The target is a nucleotidyltransferase domain-containing protein from the PVC group.

Target sequence: MIMRQVQQYVDRLADQFHPERVILFGSMAEGRATADSDVDLMVVMAGAQNGADRALEIRRRIPRSFPLDLIVKTPGEVRRGVQDRDGFICSVLERGKVLYEKRR

Starting nanobody, numbered sequentially along its chain: QVQLQESGGGLVQPGGSLRLSCTASESLLNFNSMGWYRQISGKERELVARILFIFEVPDYSDSVKGRFTITRDNTKNTVYLQMNSLKRGDTAVYYCNAKRIRNGKLENIWGQGTQVTVSS

Nothing here is measured in an experiment: the structures and the effects on binding are all computed predictions.

We begin in the nanobody's CDR2 with p.Arg50Met, replacing an arginine that forms a salt bridge with the target's Glu94. This is predicted to impair binding severely, and no reliable pose emerges. Methionine is long but uncharged, so the lost charge pairing is the likely cause.

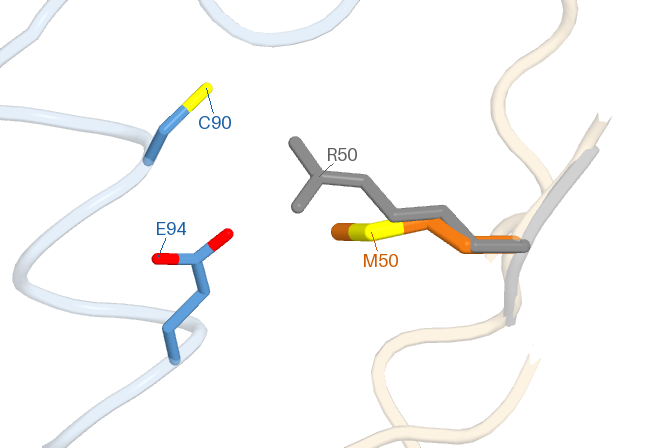
The p.Arg50Met variant is overlaid on the earlier pose near Cys90 and Glu94, with the old side chain gray, the new one orange and target residues blue. The close-ups each come from a single predicted structure, whose polar contacts are dashed; the text follows the consensus of the predictions, so the two can differ.

Next comes p.Ile54Glu, also in CDR2, where isoleucine rests against the target's Ile23, Leu93, Gly96, Lys97 and Val98. The modelled interface deteriorates sharply, leaving the nanobody's placement uncertain. This patch is mostly hydrophobic and probably offers little compensation for burying a carboxylate.

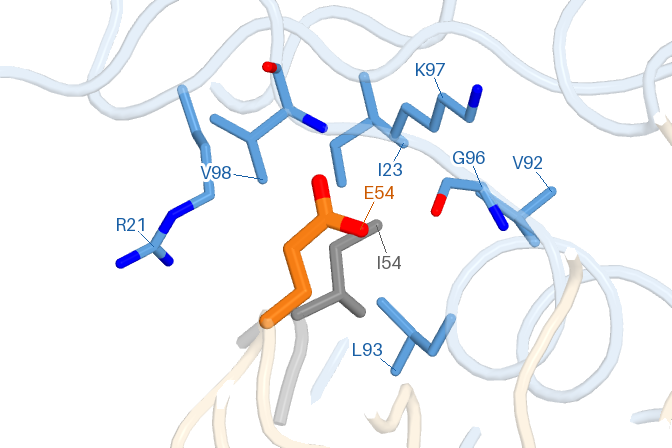
The p.Ile54Glu variant is overlaid on the earlier pose near target Ile23, Leu93 and Val98.

In CDR1, p.Asn32Gly removes an asparagine that touches the target's Glu94 and hydrogen-bonds to its backbone. Binding is predicted to be greatly impaired, with no dependable pose. Glycine has no amide side chain to offer, and it may also loosen the loop.

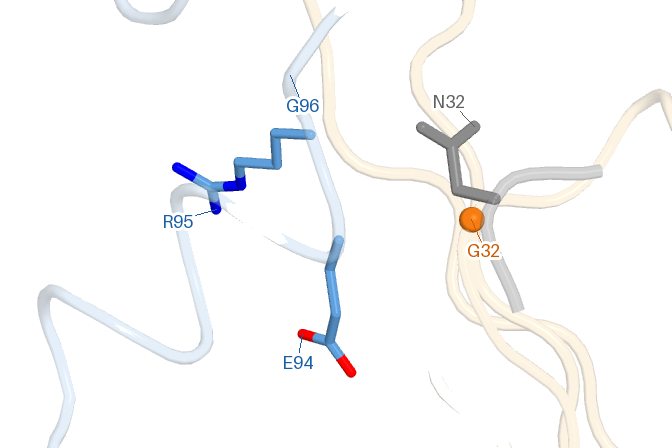
Here p.Asn32Gly is shown with target Glu94, Arg95 and Gly96.

Over in CDR3, p.Leu106Pro replaces a leucine lying against the target's Arg95. Predicted binding is essentially unchanged, and we keep the starting sequence as the working design. Proline makes no lasting contact, but the nanobody's Phe55 reaches target Arg79, and its Glu56 forms a salt bridge with target Arg104. Either these gains compensate or the leucine contributes little.

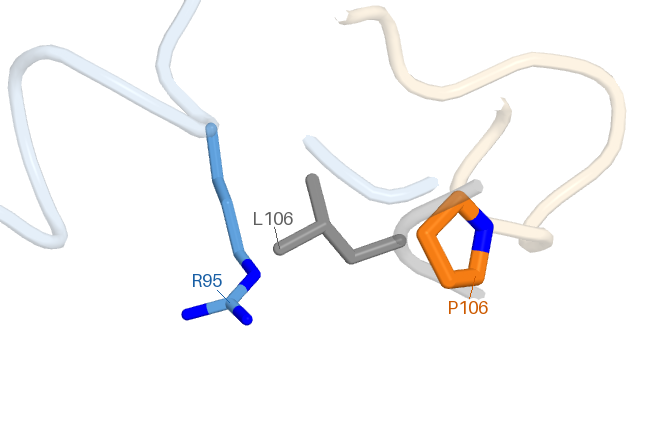
The p.Leu106Pro change appears beside target Arg95.

With p.Arg50Lys we return to the arginine paired with target Glu94, this time keeping the positive charge. The modelled interface deteriorates badly, and no convincing pose remains. Charge alone therefore seems insufficient. Since both methionine and lysine fare poorly, the site probably depends on arginine's reach and its flat guanidinium group, which can donate several hydrogen bonds.

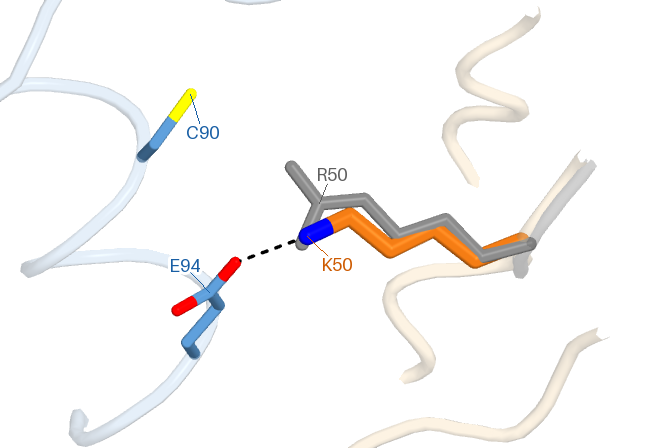
This view shows p.Arg50Lys with target Cys90 and Glu94.

The change p.Ile54Tyr puts an aromatic ring in place of the isoleucine on the target's Ile23, Leu93 and Val98 patch. It is predicted to impair binding heavily, and the complex has no trustworthy arrangement. Taken with glutamate, this suggests a snug site that suits a compact, nonpolar side chain.

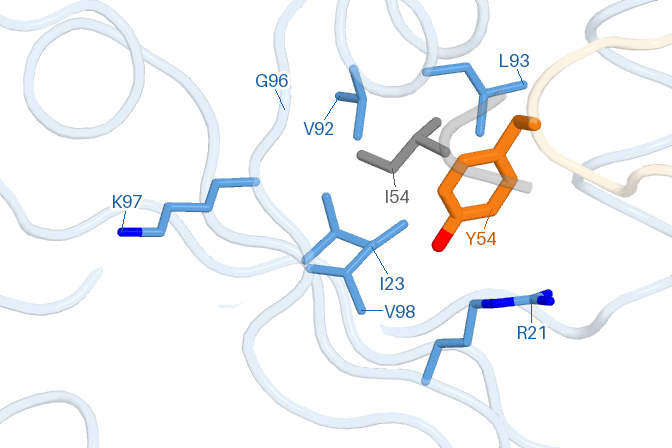
Target Ile23, Leu93 and Val98 surround p.Ile54Tyr.

Now p.Leu106Tyr exchanges the CDR3 leucine that touches target Arg95. The modelled interface improves, and this becomes the working design. Tyrosine lies against both Arg95 and Glu30 of the target, and its backbone hydrogen-bonds to that of Glu30. In CDR1, Asn32 adds a bond to the backbone of target Leu93, and Ser33 bonds to target Glu94. Meanwhile the nanobody's Ile54 leaves target Gly96 and Lys97, and its Asp59 leaves target Val82. The broad ring may suit arginine's flat end, though the benefit could also come from the whole nanobody settling differently.

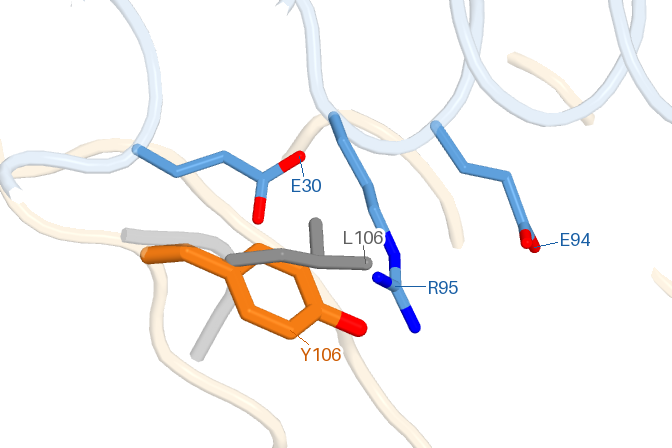
For p.Leu106Tyr, the old binder is overlaid on the new pose near target Glu30, Glu94 and Arg95.

The following step, p.Leu52Ser, alters a CDR2 leucine nestled against the target's Val82, Leu93 and Glu94. The modelled interface deteriorates drastically, with no credible pose. Small, polar serine probably leaves a gap where leucine covers hydrophobic helix surface.

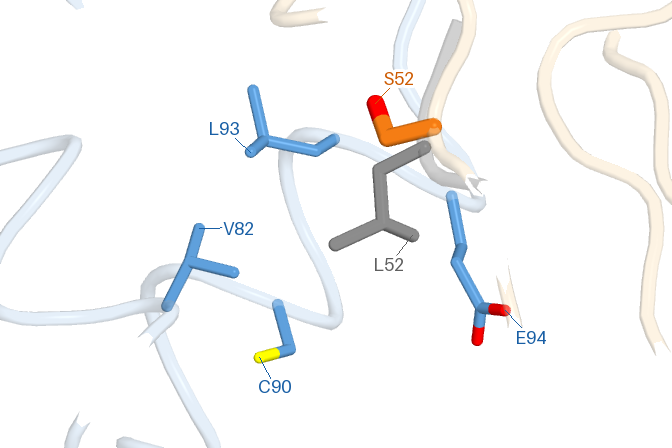
The p.Leu52Ser variant is overlaid on the earlier pose near target Val82, Leu93 and Glu94.

Further along CDR2, p.Asp59Ala removes an aspartate that lies against target Arg85 and forms a salt bridge with it. This is predicted to impair binding greatly, and the pose becomes unreliable. Alanine cannot balance the arginine's charge, which suggests that this salt bridge is a second anchor.

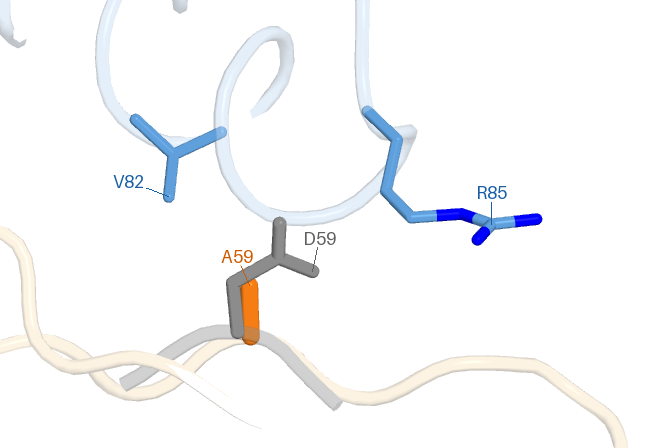
Here p.Asp59Ala is drawn with target Val82 and Arg85.

Consider p.Phe55Leu, at a CDR2 phenylalanine touching the target's Arg21, Val44, Val78 and Leu93. This change is predicted to improve binding substantially, and it joins Tyr106 in the working design. Leucine keeps only Val78 and Leu93 of those partners, and the nanobody's Val57 loses touch with target Val82. The contacts do not explain the gain, although a smaller hydrophobic group may sit here with less strain.

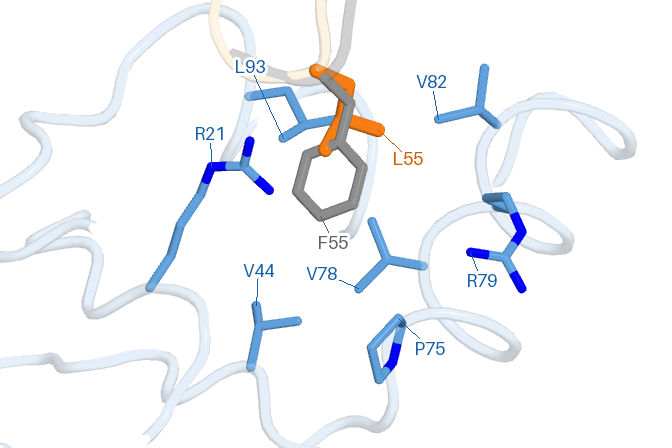
This close-up shows p.Phe55Leu among target Arg21, Val44, Val78 and Leu93.

Three changes now arrive together: p.Asn32Asp, p.Arg50Leu and, in CDR3, p.Lys99Arg. Asn32 hydrogen-bonds to the target backbone at Leu93, Glu94 and Gly96. Arg50 and Lys99 both form salt bridges with target Glu94, and Arg50 also sits near the similarly charged target Arg85. The modelled interface deteriorates severely, giving no reliable pose. Exchanging a hydrogen-bond donor for an acid while removing a positive charge probably suits the Glu94 region poorly, but we cannot apportion the blame.

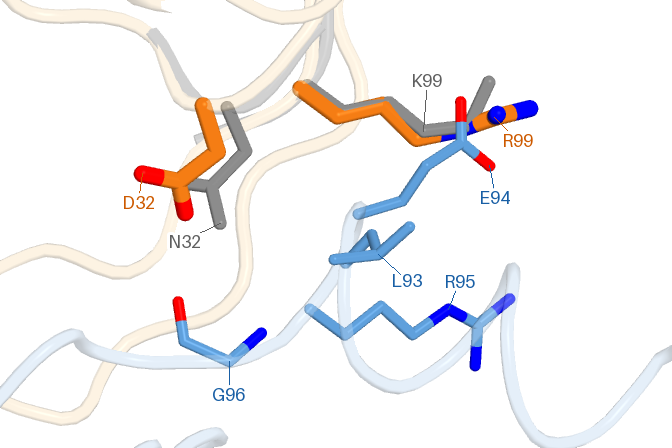
The variant carrying p.Asn32Asp and p.Lys99Arg is overlaid on the earlier pose near target Leu93 to Gly96.

Another step combines p.Leu55Phe, p.Asp59Arg and p.Tyr106Leu. On the target, Leu55 touches Val78 and Leu93, Asp59 touches Val82 and pairs with Arg85, and Tyr106 meets Glu30 and Arg95. The combination is predicted to impair binding sharply, with no settled placement. It undoes both earlier gains and sets a positive charge opposite target Arg85, and any of these could contribute.

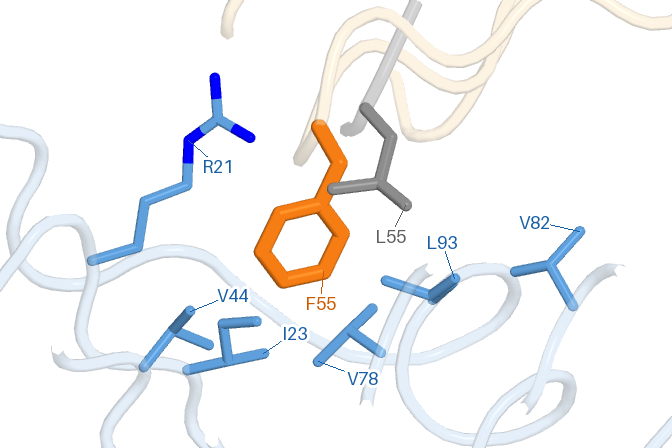
The p.Leu55Phe change is shown with target Val44, Val78 and Leu93.

Back in CDR1, p.Ser33Asp replaces a serine that touches and hydrogen-bonds to target Glu94. The modelled interface deteriorates greatly. Aspartate puts a negative charge beside that glutamate, and the nanobody's Lys99 loses its salt bridge to it. Leu52 also loses contact with it, Tyr106 loses its backbone bond to target Glu30, and the nanobody's Glu56 comes near target Glu101, another acid. Repulsion probably disturbs the interface more than a regained contact between Ile54 and target Ile23 can offset.

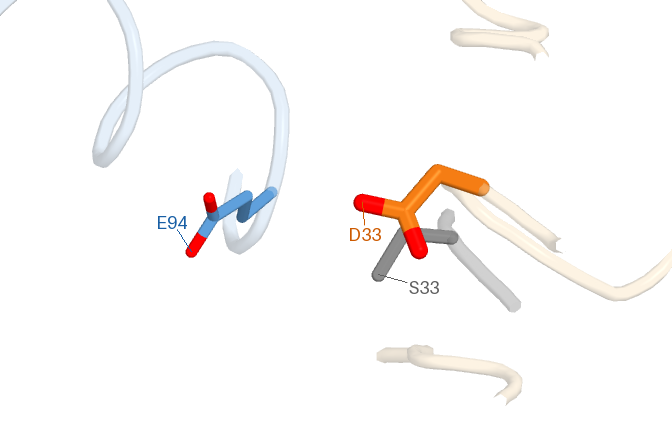
This view places p.Ser33Asp beside target Glu94.

We turn to p.Leu52Phe and p.Val57Ile in CDR2, together with p.Ile101Val in CDR3. Leu52 currently touches target Val82 and Glu94, Val57 has no consistent partner, and Ile101 rests on target Glu30 and Arg95. The set is predicted to improve binding, and all three enter the working design.

Phe52 covers the target's Val82, Cys90, Leu93 and Glu94, Ile57 reaches its Val78, Arg79 and Val82, and Val101 keeps the same partners as isoleucine. The nanobody's Ile54 and Leu55 also gain contacts, with target Ile23 and with target Arg21 and Val44 respectively, while Ser33 lets go of target Glu94 and Arg50 keeps only its salt bridge there. Fuller hydrophobic coverage of the helices is a plausible reason, but no change is tested alone.

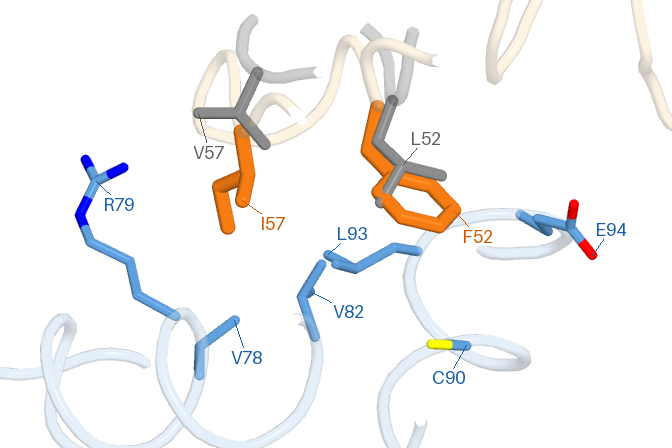
The changes p.Leu52Phe and p.Val57Ile appear with target Val78, Arg79, Val82, Cys90 and Leu93.

With p.Asn32Tyr, we replace the CDR1 asparagine bonded to the target backbone at Leu93, Glu94 and Gly96. The modelled interface deteriorates markedly. Tyrosine still touches Glu94 but makes none of those bonds, and the nanobody's Leu55 slips off target Val44 and Val78. The ring seemingly cannot stand in for a small amide, and its bulk may displace CDR2.

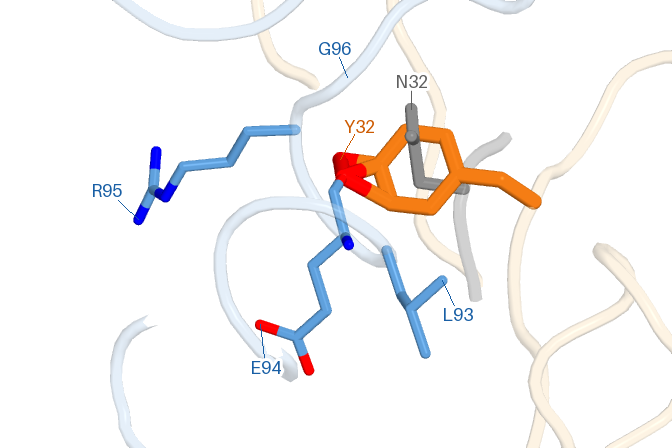
Here p.Asn32Tyr is shown with target Leu93 to Gly96.

Within CDR3, p.Lys99Phe, p.Gly104Leu and p.Tyr106Leu come together. At this point Lys99 touches target Glu94, Gly104 shares a backbone hydrogen bond with target Glu30, and Tyr106 touches only target Arg95. These changes are predicted to impair binding severely. Phe99 and Leu106 keep their predecessors' partners, but Leu104 lies against target Gly31 and Arg32 without the Glu30 bond, and Asn32 of the nanobody loses its bond to target Leu93. A reshaped loop, the lost positive charge and the missing tyrosine are all possible causes.

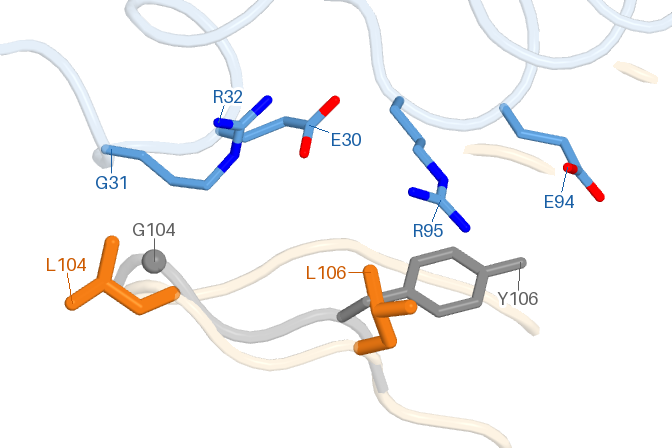
The changes p.Gly104Leu and p.Tyr106Leu are drawn with target Glu30, Gly31, Arg32 and Arg95.

The change p.Asn32Gln lengthens by one carbon the amide that bonds to the target backbone at Leu93, Glu94 and Gly96. It is predicted to impair binding, though less severely than tyrosine. Glutamine still touches Glu94 and keeps the bonds to Glu94 and Gly96, but misses Leu93. The amide chemistry appears to suit this site, with asparagine's length fitting better.

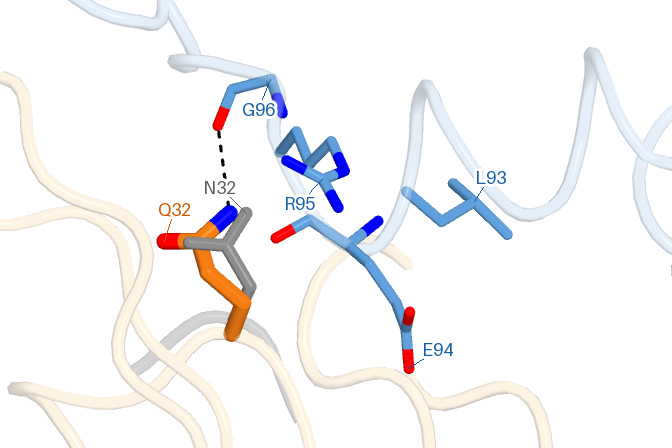
This close-up shows p.Asn32Gln with target Leu93 to Gly96.

The best design overall therefore carries p.Leu52Phe, p.Phe55Leu, p.Val57Ile, p.Ile101Val and p.Leu106Tyr. Its interface is modelled with confidence, and its predicted binding is greatly improved over the start.

Final nanobody sequence: QVQLQESGGGLVQPGGSLRLSCTASESLLNFNSMGWYRQISGKERELVARIFFILEIPDYSDSVKGRFTITRDNTKNTVYLQMNSLKRGDTAVYYCNAKRVRNGKYENIWGQGTQVTVSS

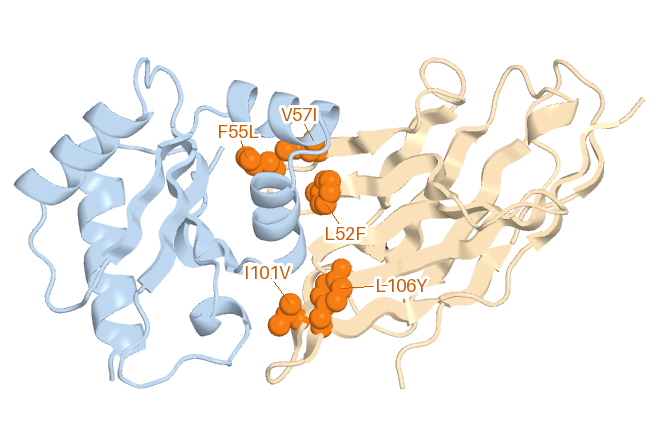
The whole final complex shows the target in pale blue, the nanobody in pale orange and the side chains that differ from the start as orange spheres.

So what does this target want? The predictions favor a hydrophobic CDR2 surface held between precise polar anchors. On the nanobody, those anchors are Arg50 paired with target Glu94, Asp59 paired with target Arg85, and Asn32 bonded to the target backbone around Glu94. Backbone bonds from framework Tyr60 to target Arg85 and from Gly104 to target Glu30 accompany them, though neither is tested alone.

Between the anchors, the favored side chains are a large hydrophobic group at 52, compact isoleucine at 54 and leucine rather than phenylalanine at 55. With Ile57, whose benefit is seen only in combination, they cover the target's Ile23, Val44, Val78, Val82, Leu93 and Val98. In CDR3, tyrosine is preferred at 106, against target Arg95.

The predictions argue against an acid facing target Glu94, against charge or a bulky ring at nanobody position 54, and against a small polar residue at 52. They also discourage replacing the anchors, where even lysine for Arg50 or glutamine for Asn32 is expected to weaken binding.